The target was an amidohydrolase from Actinomycetota.

Target sequence: MAGIHDVNVIDLVTHFPESGEYALIMIETRPWTDSPEQLFQLREKINNYAMFAMDEGMIRAYPQAAGKPLCIRLDCPNPPSTQVAGLIEHARQYLADYKIRFVVNVLG

Starting nanobody, numbered sequentially along the chain: QLQLVESGGGLVQAGGSMRLSCAASGSISNQIMGWHRQAPGKQRELVAAIGRGAVVYDDSVKGRFTISRDNTKNTVYLQMNSLKVEDTAVYYCARRGGVKNGDDYWGQGTQVTVSS

All structures and binding effects here were computed rather than measured, and could be mistaken.

## Trial 1: N101R

Binder N101, in CDR3, had no consistent contact with the target and was changed to arginine. When it came to N101R, predicted binding stayed about where it was. The arginine found no lasting partner either, which probably explains the indifference. The starting design remained the template, the best design so far and the base for the next edit.

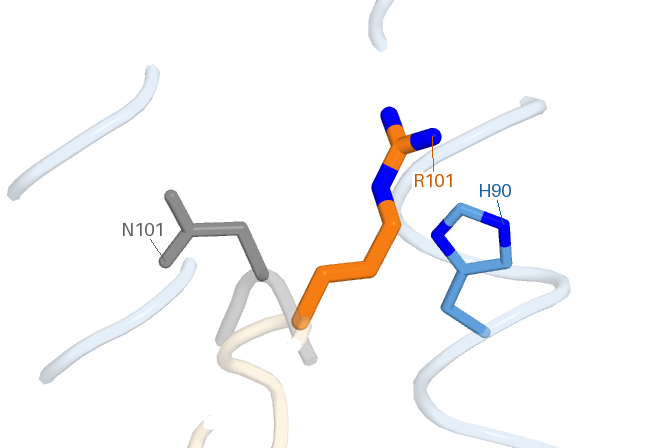
N101R near target H90, with the old side chain in gray, the new one in orange and the target in blue. These views use one predicted model apiece and draw its polar contacts as dashes; the text counts only contacts that most of the models share.

## Trial 2: G53A

This edit added a methyl group to G53 in CDR2, which grazed target M54 and E56. Predicted affinity following G53A turned out far lower. The variant could not be placed reliably on the target. The loop may have needed glycine's small size, or the backbone angles that glycine adopts most easily.

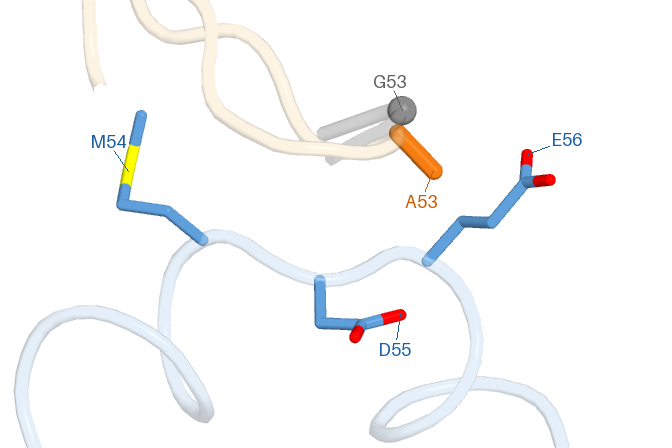
G53A laid onto the template's pose, with target M54, D55 and E56.

## Trial 3: R52H

Histidine replaced R52 in CDR2. The arginine lay against target M51 and D55, formed a salt bridge with D55, and made backbone-to-backbone hydrogen bonds with M54 and E56. Against the template, R52H was predicted to bind more weakly. No convincing pose emerged, but a shorter, mostly neutral histidine would be unlikely to preserve the salt bridge.

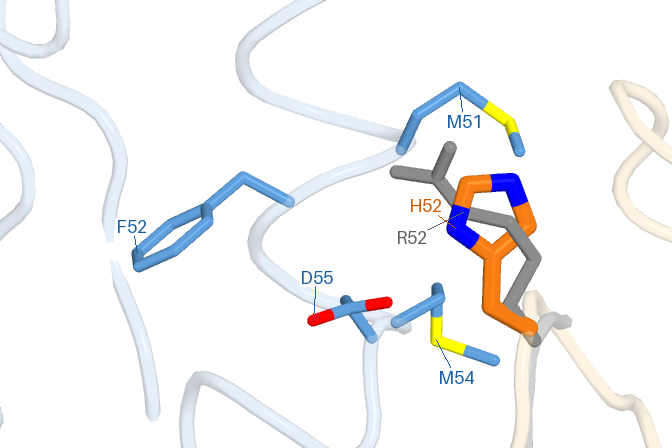
R52H with target M51, F52, M54 and D55.

## Trial 4: K100D

K100 in CDR3, which brushed target R43 and N47, became aspartate. With K100D, predicted binding to the target got better. The aspartate made only a glancing contact with R43, so the likely reason was electrostatic: a positive charge near that arginine had become a negative one. K100D was carried forward.

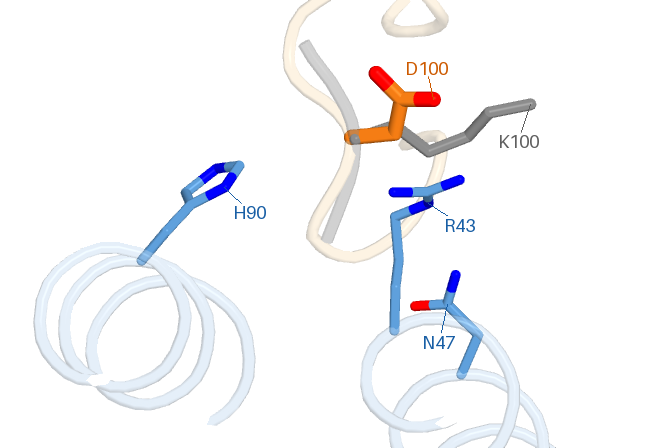
K100D with target R43, N47 and H90.

## Trial 5: R96V

Valine replaced R96 in CDR3, which rested on target Y94 and formed a salt bridge with target D97. Computed affinity following R96V turned out much lower. The complex had no dependable pose. A short, uncharged valine could not pair with the aspartate and probably lacked the reach to cover the tyrosine.

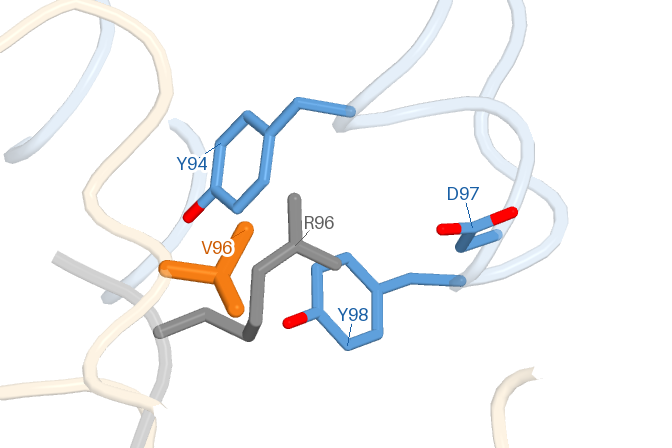
R96V with target Y94, D97 and Y98.

## Trial 6: G98S

G98 in CDR3, in light contact with target N47 and Y94, became serine. Compared with the template, G98S was modelled as a weaker binder. Serine touched the same two residues just as lightly, but its neighbours adjusted. Binder G97 gained a backbone hydrogen bond to target Y94, while binder V99 picked up target N47 and Y94 and lost L87. These mixed changes did not clearly explain the decline.

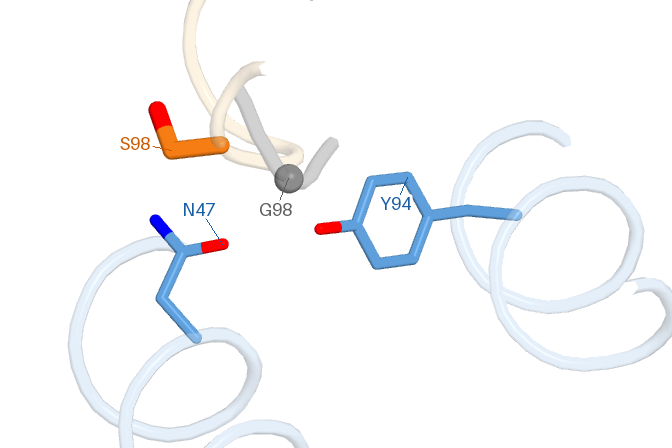
G98S with target N47 and Y94.

## Trial 7: G98W

The same glycine, beside target N47 and Y94, was next changed to tryptophan. As for G98W, predicted binding stayed roughly level, and the template was kept. The new side chain lay against target R43, I46, N47, L87, H90, A91 and Y94, and hydrogen-bonded to N47. Meanwhile binder V99 lost its backbone hydrogen bond to target N47 and its packing against L87 and A91. Tryptophan seemed to take over its neighbour's site, trading one set of contacts for another.

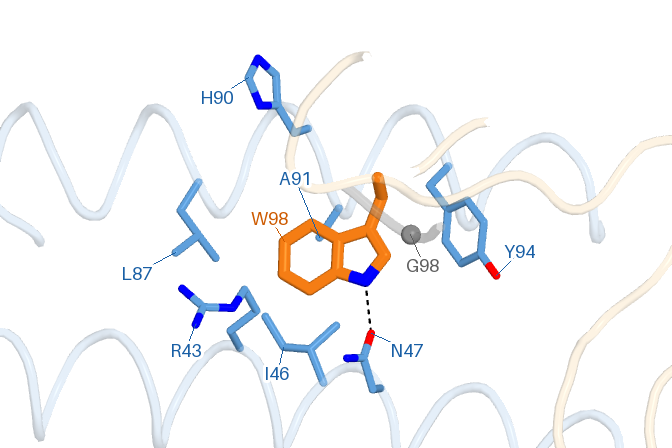
G98W, with the old binder laid onto the new pose, among target R43, I46, N47, L87, H90, A91 and Y94.

## Trial 8: V99W

Tryptophan replaced V99 in CDR3, which sat against target R43, L87, H90 and A91 and hydrogen-bonded to N47 through its backbone. Expected affinity after V99W was far lower. No reliable pose was found. The indole was plausibly too large to enter the space between the target's helices from this position.

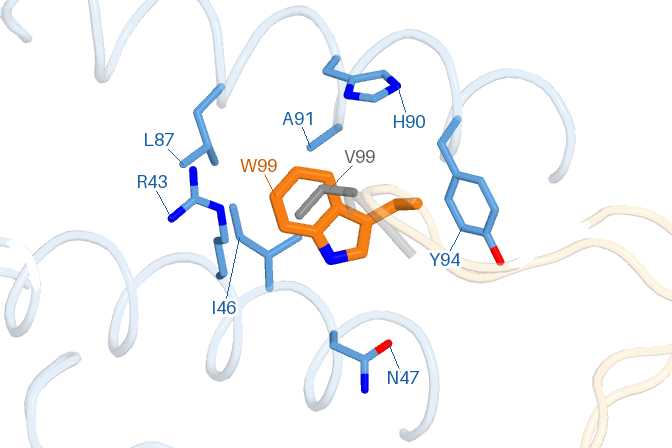
V99W with target R43, I46, N47, L87, H90, A91 and Y94.

## Trial 9: V99Y

The same valine, lodged between the target helices carrying R43 and H90, became tyrosine. Relative to the template, V99Y was predicted to be much weaker. Again the binder could not be placed with confidence. Two aromatic residues with the same result suggested that this position needed a compact side chain.

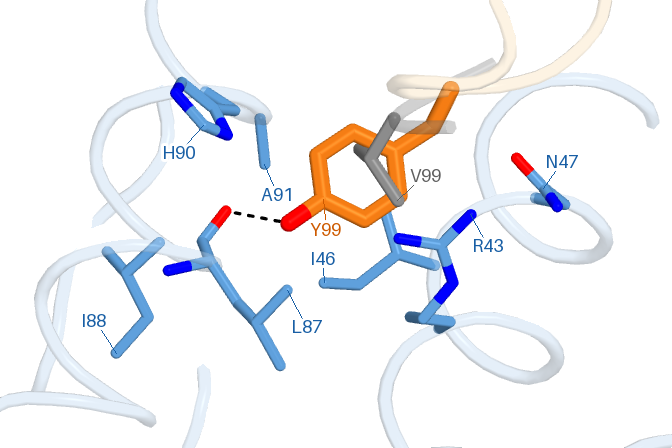
V99Y with target R43, I46, N47, L87, I88, H90 and A91.

## Trial 10: N101R alongside D100

Arginine was tried again at binder N101, which skimmed target H90 in the template carrying K100D. When it came to N101R this time, predicted binding improved. The arginine formed a salt bridge with target E44 and leaned on N47. Binder V99 exchanged target R43 and L87 for N47 and Y94, and binder D100 took up L87.

Only K100D distinguished this variant from that of trial 1, so the arginine's value depended on its neighbour. Perhaps replacing the adjacent positive charge let the loop settle with target E44 in reach. N101R joined the template.

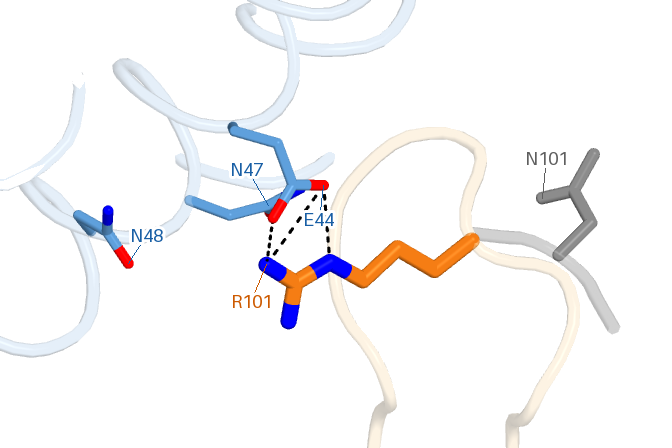
N101R, with the old binder laid onto the new pose, beside target E44, N47 and N48.

## Trial 11: D58Q

D58 in CDR2, in marginal contact with target K99, became glutamine. Predicted affinity following D58Q turned out essentially unchanged, and the edit was not kept. Glutamine's contact with the lysine was equally marginal, suggesting that the aspartate's charge had contributed little.

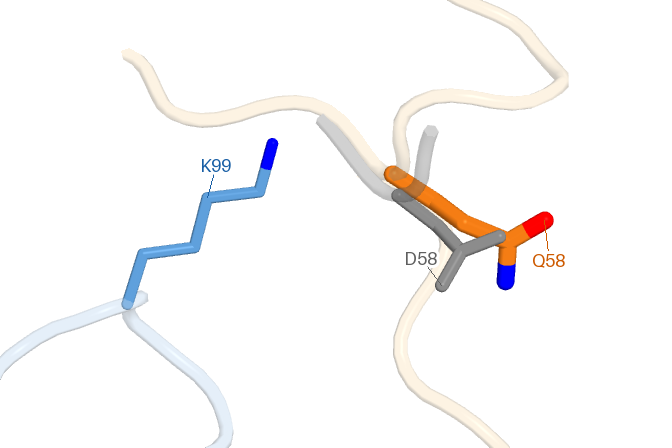
D58Q with target K99.

## Trial 12: G53R

Arginine replaced binder G53, which still grazed target M54 and E56. Against the template, G53R was computed to bind far more weakly. The arginine did pack against target E56 and form a salt bridge with it. However, binder R52 lost its packing on target M51 and its backbone hydrogen bond with E56, and binder Y57 lost a backbone hydrogen bond to target K99. The new charge pair apparently could not make up for an unseated CDR2.

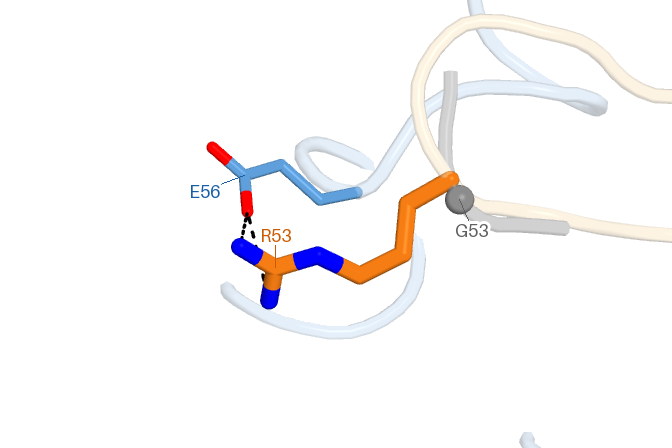
G53R with target E56.

## Trial 13: R101L

Leucine replaced binder R101, which paired with target E44 and rested on N47. With R101L, modelled binding to the target got worse. Leucine only brushed target R43 and N47. Binder D100 lost its packing against target R43 and L87, and framework L46 came away from target D97, although binder A54 gained contact with target D55. Losing the salt bridge was the likeliest cause, consistent with arginine having helped only when it reached the glutamate.

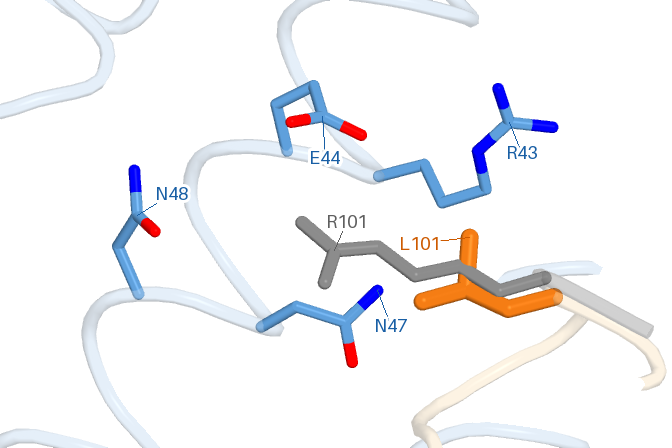
R101L with target R43, E44, N47 and N48.

## Trial 14: G51S

G51 in CDR2, which lightly touched target M54, became serine. Predicted affinity following G51S turned out lower. Serine packed against that methionine and hydrogen-bonded to its backbone. In exchange, binder R52 lost its own backbone bond to target M54 and its contact with M51, and binder V56 no longer rested on M54. The serine appeared to displace more useful interactions than it supplied.

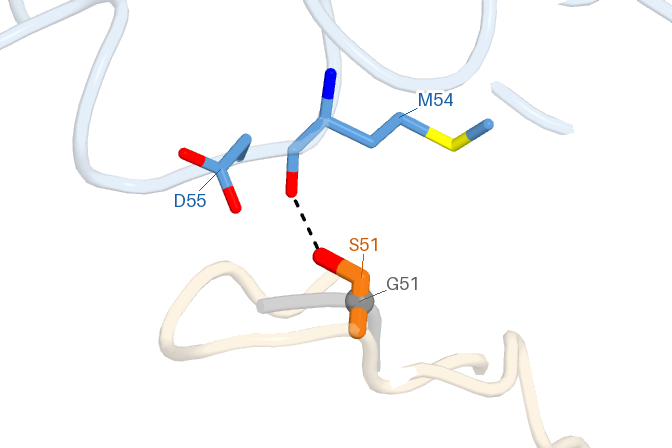
G51S with target M54 and D55.

## Trial 15: G53L

Binder G53, at the edge of target M54 and E56, was changed to leucine. Set against the template, G53L was far weaker in the prediction. Leucine lay on target E56, but binder R52 and Y57 lost the same contacts as with G53R. Small, charged and hydrophobic replacements had now all been very costly, pointing to a need for glycine itself.

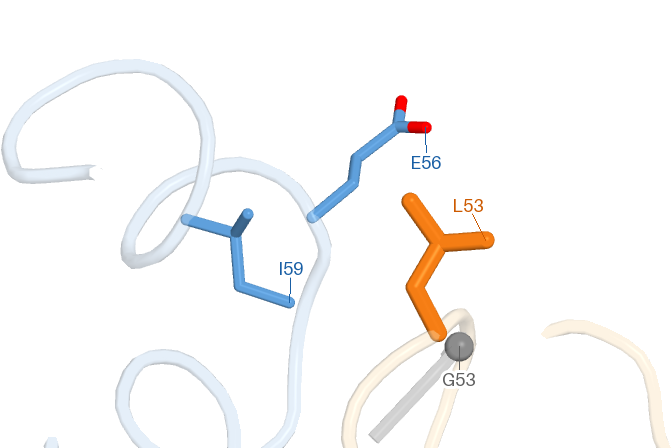
G53L with target E56 and I59.

## Trial 16: Q31Y

Q31 in CDR1, which had no persistent target contact, became tyrosine. When it came to Q31Y, predicted binding got much better, and the edit was kept. Tyrosine only grazed target M51, while binder R101 now packed against target R43, bringing two positive charges close together. The ring may have helped shelter the hydrophobic surface around the methionine, but the contacts did not explain so large a gain.

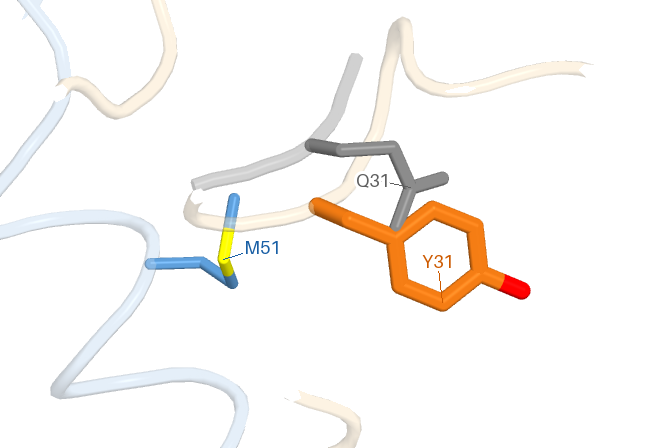
Q31Y with target M51.

## The best design and what the target favored

The best design carried Q31Y, K100D and N101R. It was predicted to bind far better than the start, with a confidently modelled interface.

Final sequence: QLQLVESGGGLVQAGGSMRLSCAASGSISNYIMGWHRQAPGKQRELVAAIGRGAVVYDDSVKGRFTISRDNTKNTVYLQMNSLKVEDTAVYYCARRGGVDRGDDYWGQGTQVTVSS

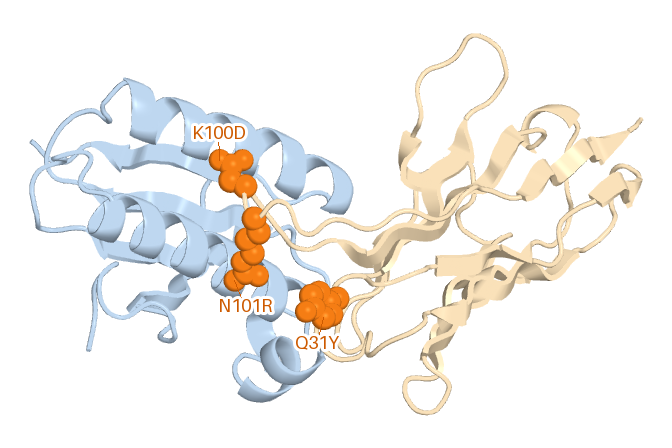
The whole final complex, with the target in pale blue, the binder in pale orange and the side chains that differ from the start as orange spheres.

The predictions favored a CDR2 lying backbone to backbone with target M54 and E56, with glycine at binder positions 51 and 53 and arginine at 52 to pair with target D55. Nearby, binder I32, L46, A49 and V56 together covered target M51, M54 and Y98 with hydrophobic side chains, though none was varied. Tyrosine was preferred to glutamine at binder position 31.

In CDR3, they favored arginine at 96 against target Y94, although its salt bridge with D97 was absent from the final model. They also favored a compact valine at 99 and an aspartate at 100, which ended up hydrogen-bonded to target R43 and H90. With that aspartate present, the preferred residue at 101 was an arginine reaching target E44.

The predictions argued against aromatic residues at binder position 99, serine at 51 or 98, any side chain at 53, and the shorter replacements tried for the three arginines. New contacts at 51, 53 and 98 brought no predicted benefit when they cost neighbouring residues their backbone hydrogen bonds to the target.